Fitting a minibinder to a NIPSNAP protein

The surface this binder covers belongs to a NIPSNAP protein from Microbacteriaceae. It spans several strands, neighbouring loops and parts of the helices beside them, mixing aromatic and aliphatic side chains with polar and charged ones. The binder is a helical miniprotein of 65 residues. All structures and effects described here are a structural model's predictions, plausible but untested by experiment.

Target sequence: MTERTFQLRHYTTVPEHFDGFVAWWARTLPPLRARHGFAVESAYGIRDRHQFIWVVSHPGDRAAFEAAERRYADAADRAAAFAGIPNWMETMDITFVDAVTTTAQEIDRQEPGEAPQ

Starting binder sequence: NFKYIDDEIAEEILARYVEKMRPAISGPPERREEILEELREELGKNGASPEEIAEIVRMVFNEAI

Here is the predicted structure of the unmutated complex.
Amino acid sequence: MTERTFQLRHYTTVPEHFDGFVAWWARTLPPLRARHGFAVESAYGIRDRHQFIWVVSHPGDRAAFEAAERRYADAADRAAAFAGIPNWMETMDITFVDAVTTTAQEIDRQEPGEAPQ
Amino acid sequence: NFKYIDDEIAEEILARYVEKMRPAISGPPERREEILEELREELGKNGASPEEIAEIVRMVFNEAI
């Protein structure tokens, strides 16, 4: 099964918290999400606006993603990682997105020993 | 500790809205805004200052990171 569900996360931090949030996120979230079957696809900081944008995915459809997210939300390792963190966020915008395959990505997938399609 | 809203009332309201937000966090933005509006109104009715309301909203967001 090759289906994956992708979720875009767009945060604005309290300005004074931006650098601390990015540092905490970078060392904490990717391994934590990976232990729960998620992959961190991309992450970007917009320092001048104190914004952080990242994409997370999970195998399966949206229902599978949401079930995994519910289990993750209740997990003890998540609770431990989140213990004592500052109240970073002023806003959060979270939405499911569809991956778009580019021509460059099609070529890369086909080059390692595959016939052209 | 909050200066204006009673701490126990604030904690009860926070707990309810954290749970209300969980199924809405990845859904339509309009539903999330509706929940936040309800939260702000309930906090205001219970004596929270604008600064206290902002802090409690941030605590709700922290649960969804």
């Amino acid at each position: 099964m090759t289906e994956r569900t992708f979720q875009l996360r767009h945060y604005t931090t309290v300005p004074e918290h931006f650098d601390g949030f990015v540092a905490w996120w970078a060392r904490t979230l990717p391994p934590l999400r990976a232990r729960h079957g998620f992959a961190v696809e991309s992450a970007y900081g917009i320092r001048d606006r104190h914004q952080f944008i990242w994409v997370v995915s999970h195998p399966g459809d949206r229902a599978a993603f949401e079930a995994a997210e519910r289990r993750y939300a209740d997990a003890a390792d998540r609770a431990a990682a989140f213990a004592g963190i500052p109240n970073w966020m002023e806003t959060m915008d979270i939405t499911f997105v569809d991956a778009v395959t580019t021509t460059a990505q099609e070529i890369d997938r086909q080059e390692p020993g595959e016939a052209p399609q | 500790n909050f200066k204006y809203i009673d701490d126990e009332i604030a904690e009860e309201i926070l707990a309810r809205y954290v749970e209300k937000m969980r199924p809405a966090i990845s859904g339509p933005p309009e539903r999330r805004e509706e929940i936040l509006e309800e939260l702000r109104e309930e906090l205001g009715k219970n004596g929270a200052s604008p600064e206290e309301i902002a802090e409690i909203v941030r605590m709700v967001f922290n649960e969804a990171i």

Each variant is made from the reference, the best design so far, and compared with it. The starting binder is the first reference, and all substitutions are in the binder.

Q: What does E to Q at position 63, in the third helix, do?

A: Predicted affinity stays about the same, and the reference stands. Both residues hydrogen-bond to target R78 through the backbone, which probably explains why the negative charge is dispensable.

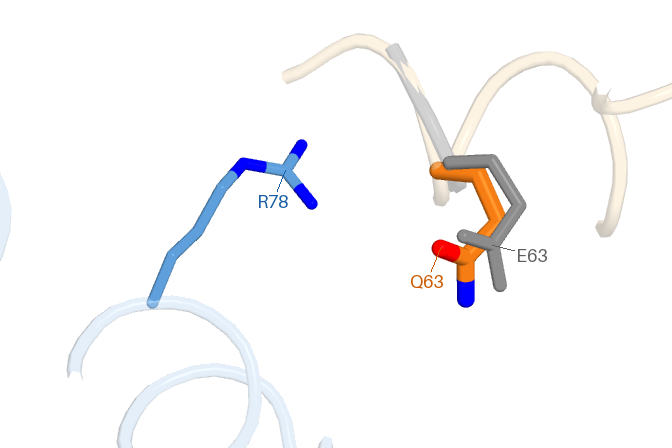
E to Q at position 63 beside target R78, with the old side chain gray, the new one orange and the target blue. The close-ups each come from a single predicted structure, whose polar contacts are dashed; the text follows the consensus of the predictions, so the two can differ.

Q: What follows from R to F at position 58, in the same helix?

A: Predicted affinity decreases sharply. Arginine lies against target V14 and N87, whereas with phenylalanine the model cannot place the binder reliably. A rigid ring seems a poor substitute for a flexible, charged chain here.

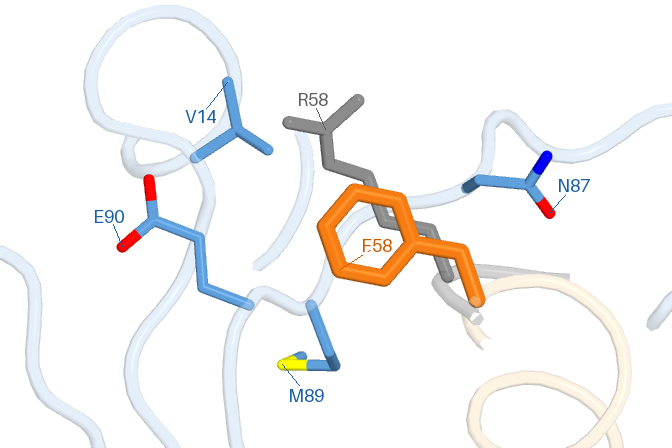
R to F at position 58, with target V14, N87, M89 and E90.

Q: How about R to M at position 22, in the first helix, with E to D at position 63?

A: There is little change in predicted affinity, so neither is kept. Methionine gives up arginine's salt bridge to target D74, while aspartate preserves the backbone bond to target R78. The bridge appears inessential.

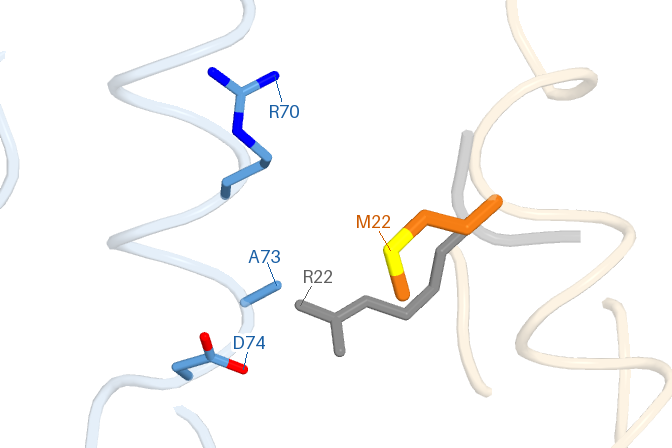
R to M at position 22, near target R70, A73 and D74.

Q: What happens with N to Y at position 62 and E to A at position 63?

A: A large decrease in predicted affinity results. The reference's N62 hydrogen-bonds to target N87 and the backbone of P86 and W88, but the variant has no dependable binding arrangement. Tyrosine may be too bulky for that loop, although the alanine could contribute.

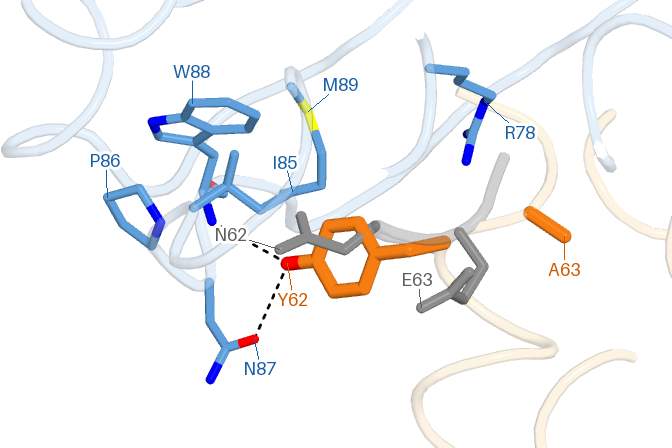
N to Y at position 62 and E to A at position 63, with target R78 and I85 through M89.

Q: How does F to Y at position 61, in the third helix, fare with E to Q at position 63?

A: Predicted affinity increases, and this variant becomes the reference. Tyrosine keeps the ring's packing against target E90, T91 and M92, though not M89, and glutamine keeps the backbone bond to target R78. Binder I65 also reaches target F21. Since glutamine alone is neutral, tyrosine is the likelier cause, but no new hydrogen bond explains its advantage.

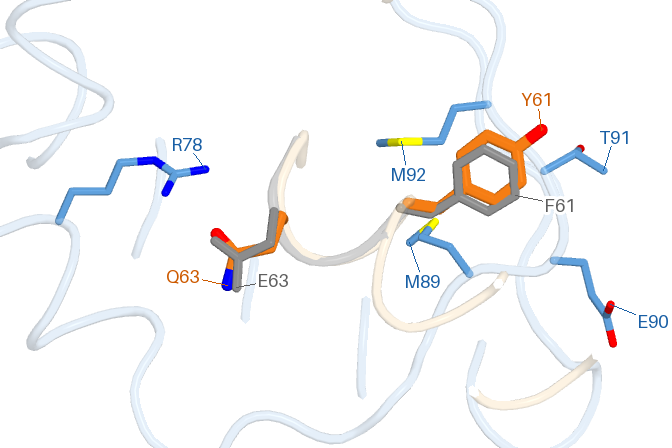
F to Y at position 61 and E to Q at position 63, with target R78 and M89 through M92.

Q: What comes of E to L at position 55, also in the third helix, with N to Y at position 62?

A: Predicted affinity decreases greatly. Both original residues hydrogen-bond to target N87, and binder N62 also bonds to the surrounding target backbone. With them replaced, the binder's placement becomes uncertain. Tyrosine at 62 is again a suspect, but leucine also removes a polar group.

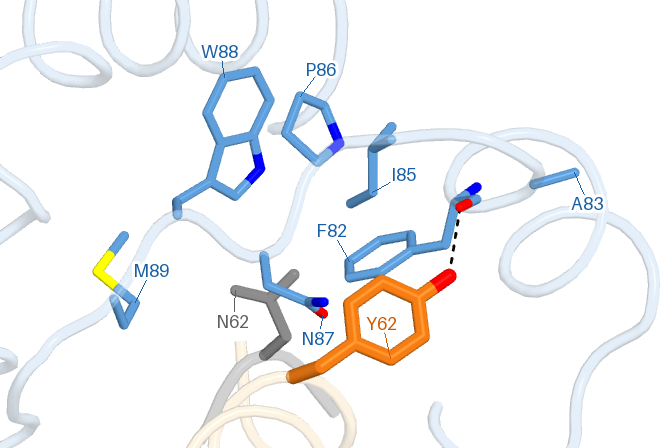
N to Y at position 62, with target F82, A83 and I85 through M89.

Q: What about I to G at position 25, in the first helix, with Y to F at position 61?

A: The pair strongly decreases predicted affinity. Glycine all but loses isoleucine's contact with target I94, and may loosen the helix. Phenylalanine still covers target M89 through M92, but undoes the probable source of the earlier gain. Both may contribute.

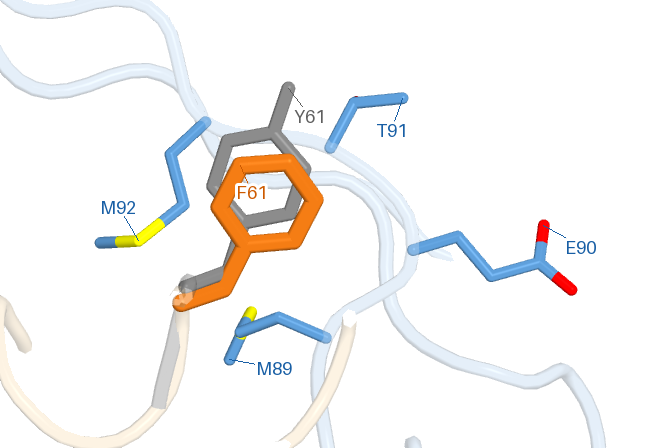
Y to F at position 61, against target M89 through M92.

Q: What is the effect of E to R at position 55 with R to F at position 58?

A: Predicted affinity decreases steeply. In the reference, E55 hydrogen-bonds to target N87 and R58 forms a salt bridge with target E90. The variant yields no trustworthy arrangement. Phenylalanine alone is already damaging in the starting binder, so the charge reversal cannot be judged.

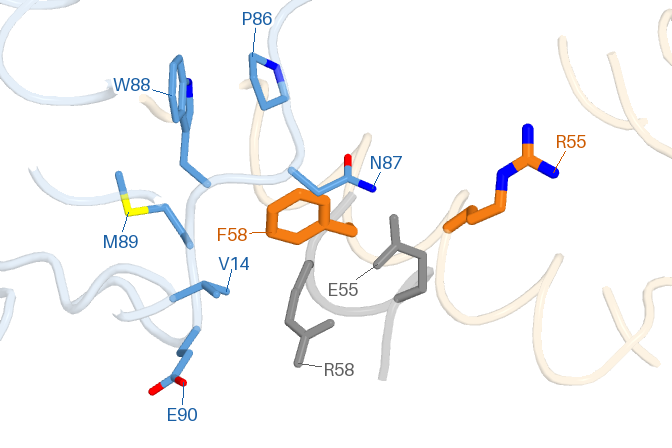
E to R at position 55 and R to F at position 58, with target V14 and P86 through E90.

Q: What do R to Y at position 22 and M to G at position 59 do together?

A: They decrease predicted affinity. Tyrosine trades the bridge to target D74 for a glancing contact with E69, while position 59 only brushes target N87 either way. Binder R58 loses its salt bridge and N62 part of its hold on the target loop, perhaps because glycine makes their helix less stable.

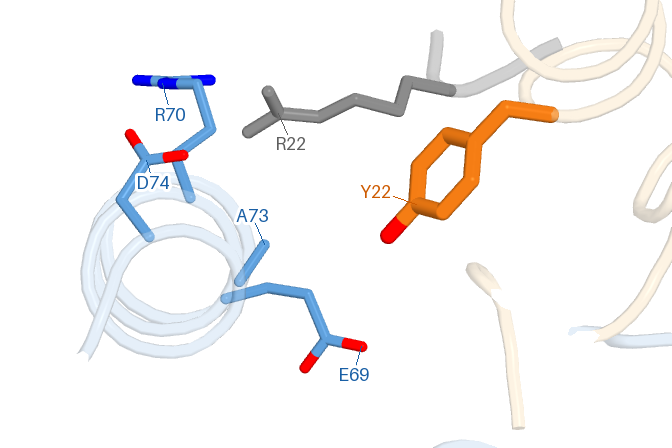
R to Y at position 22, with target E69, R70, A73 and D74.

Q: And R to E at position 22 alone?

A: Predicted affinity decreases. The salt bridge to target D74 gives way to two negative charges close together. Because the methionine variant tolerates losing the bridge, repulsion is the more plausible explanation.

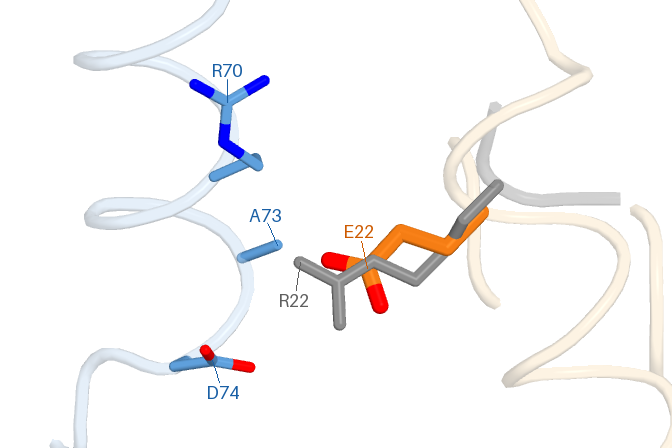
R to E at position 22, near target R70, A73 and D74.

Q: How does the binder respond to E to H at position 55 with Y to V at position 61?

A: Its predicted affinity decreases markedly. Histidine scarcely reaches target N87, glutamate's hydrogen-bond partner. Valine meets only target M92, where tyrosine also covers E90 and T91. New contacts from binder S26 to target R62, E66 and E69 apparently fail to compensate.

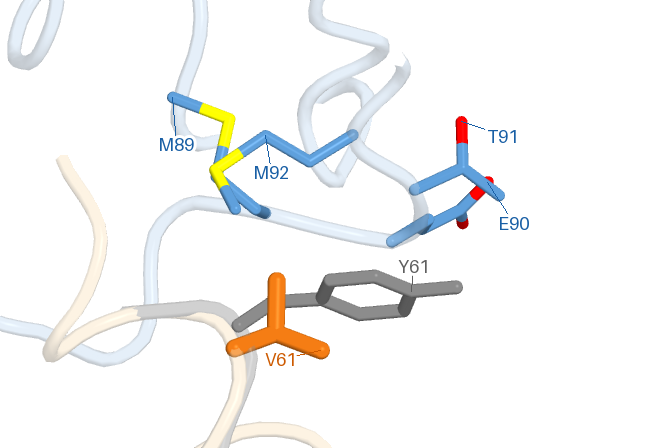
Y to V at position 61, beside target M89 through M92.

Q: What results from E to Q at position 55 with Q to R at position 63?

A: There is a large decrease in predicted affinity. Despite its similar shape, glutamine loses glutamate's hydrogen bonds to target N87. Arginine retains the backbone bond to target R78 but may bring an unwelcome positive charge near it. The two effects cannot be separated.

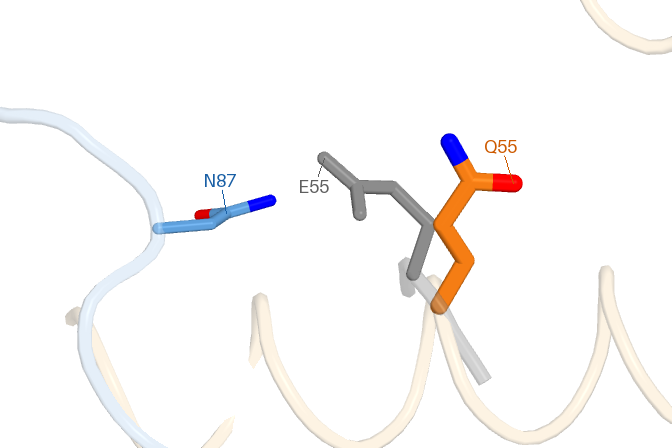
E to Q at position 55, beside target N87.

Q: What happens with I to F at position 25 and M to Q at position 59?

A: Predicted affinity decreases. The local contacts do not explain why: position 25 still rests on target I94, and 59 still grazes target N87. Elsewhere, binder R58 loses its bridge to target E90, which may matter.

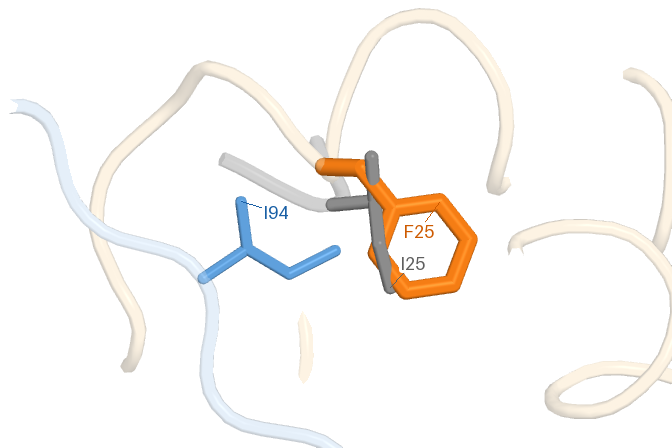
I to F at position 25, beside target I94.

Q: At the binder's C-terminus, what do A to L at position 64 and I to S at position 65 do?

A: The result is a decrease in predicted affinity. Leucine preserves alanine's contacts with target R9 and M92. Serine gains backbone bonds to target R9 and Y11, but gives up isoleucine's packing against F21, W24, F82 and W88. Leaving this aromatic cluster is a likely cost, and binder R22 and R58 lose their salt bridges too.

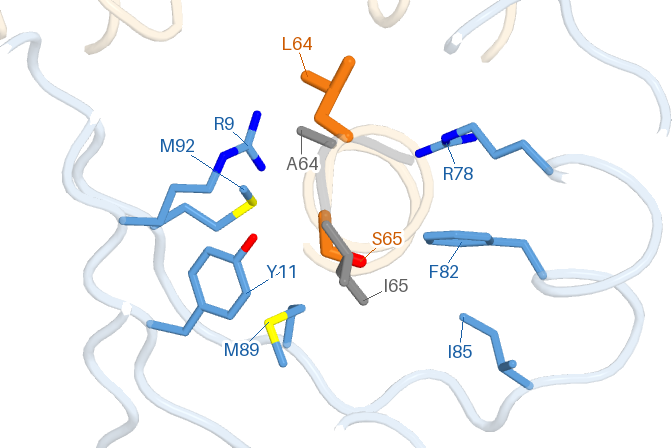
A to L at position 64 and I to S at position 65, with target residues including R9, Y11, F82 and M92.

Q: What about Y to N at position 4, in a loop, with A to F at position 64?

A: Predicted affinity increases, and both enter the reference. Position 4 has no lasting contact with the target in either form. Phenylalanine keeps the backbone bond to target R9 and loses alanine's packing against M92, while binder R22 loses its bridge to target D74. The contacts do not explain the gain, and neither substitution can claim it alone.

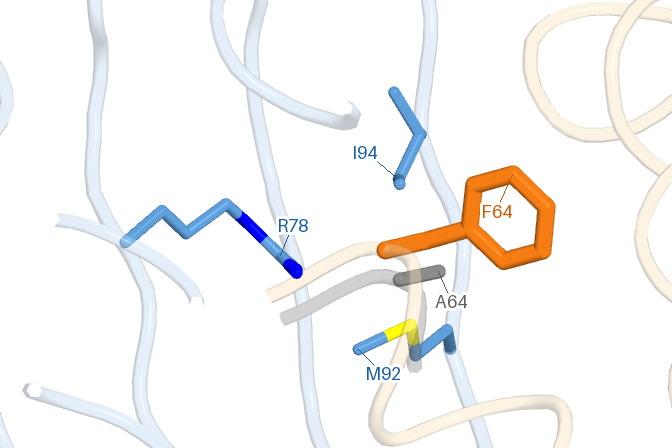
A to F at position 64, with target R78, M92 and I94.

Q: What does Y to I at position 61 do by itself?

A: It sharply decreases predicted affinity. Tyrosine in this reference spans target M89 through M92, whereas isoleucine reaches only M92. Binder E55 also loses its bond to target N87. Hydrophobicity alone seems insufficient where a broad ring can lie along the target chain.

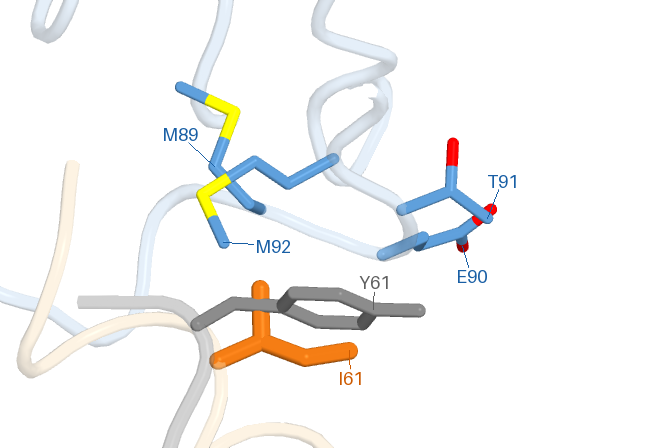
Y to I at position 61, against target M89 through M92.

Q: How does N to S at position 62 fare?

A: Predicted affinity increases, making this the new reference. Serine gives up asparagine's bonds to the backbone of target P86 and W88, keeps one to N87 and adds a backbone bond to R78. Binder I65 gains backbone bonds to target Y72 and R78. A smaller polar side chain may let the binder's tip settle closer to those residues.

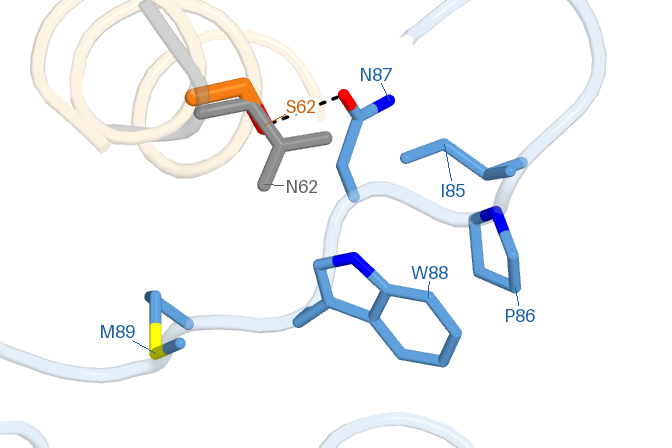
N to S at position 62, with target I85 through M89.

Q: What follows from Y to M at position 61 with I to W at position 65?

A: Predicted affinity decreases greatly. Methionine only skims target M92, losing the ring's broad contact. Tryptophan packs widely, including against target F82, I85 and W88, but leaves W24 and trades backbone bonds to target Y72 and R78 for R9 and Y11. Losing the ring fits the earlier decreases, so tryptophan's own effect is unclear.

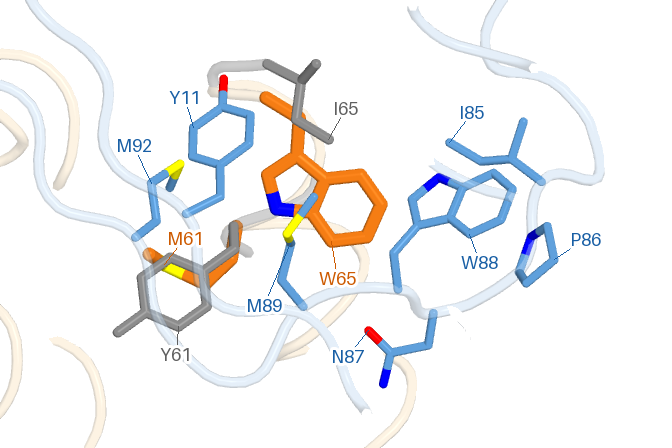
Y to M at position 61 and I to W at position 65, with target Y11, I85 through M89, and M92.

Q: What is the effect of R to Q at position 58?

A: A steep decrease in predicted affinity follows, and the reference stands. Glutamine still touches target N87 but loses V14, M89 and the salt bridge to E90. Binder E55 and S62 also lose their bonds to target N87, suggesting that arginine's length and charge support this whole patch.

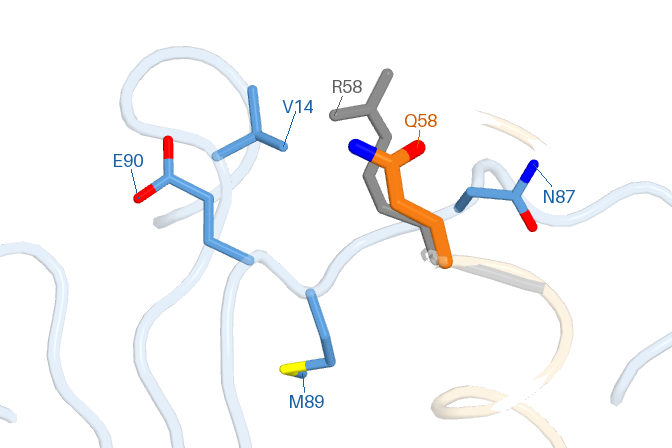
R to Q at position 58, with target V14, N87, M89 and E90.

The best design overall is the variant that introduces serine at position 62: NFKNIDDEIAEEILARYVEKMRPAISGPPERREEILEELREELGKNGASPEEIAEIVRMVYSQFI

It carries Y to N at position 4, F to Y at 61, N to S at 62, E to Q at 63 and A to F at 64. Its predicted affinity is far above the starting binder's, and its interface is modelled with confidence.

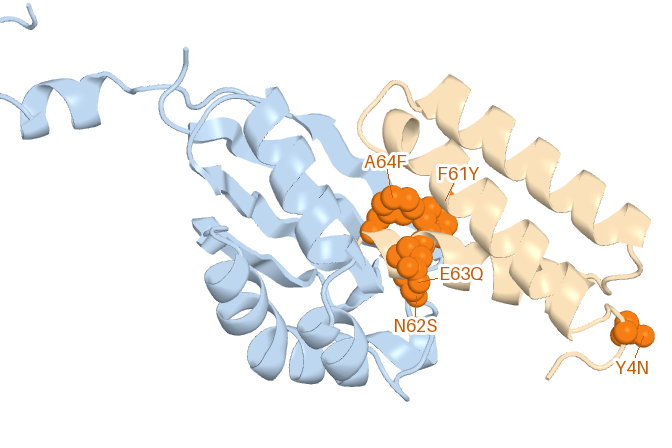
The final complex, with the target pale blue, the binder pale orange and side chains that differ from the start as orange spheres.

The predictions favor an interface carried by the binder's third helix and tip. They prefer arginine at 58, reaching target V14 and E90, and an aromatic ring at 61, best as tyrosine, along target M89 through M92. Target N87 is best served by a small polar serine at 62 and glutamate at 55, while isoleucine suits 65, against target W24 and F82, and 25, near target I94. The evidence for 25, 55 and 65 comes only from paired substitutions. Positions 63 and 64 bond through the backbone and allow some variety.

The predictions disfavor phenylalanine or glutamine at 58, a non-aromatic residue at 61 and a negative charge at 22, near target D74. Less certainly, they also argue against bulky tyrosine at 62, serine at 65 and glycine within the binder's helices.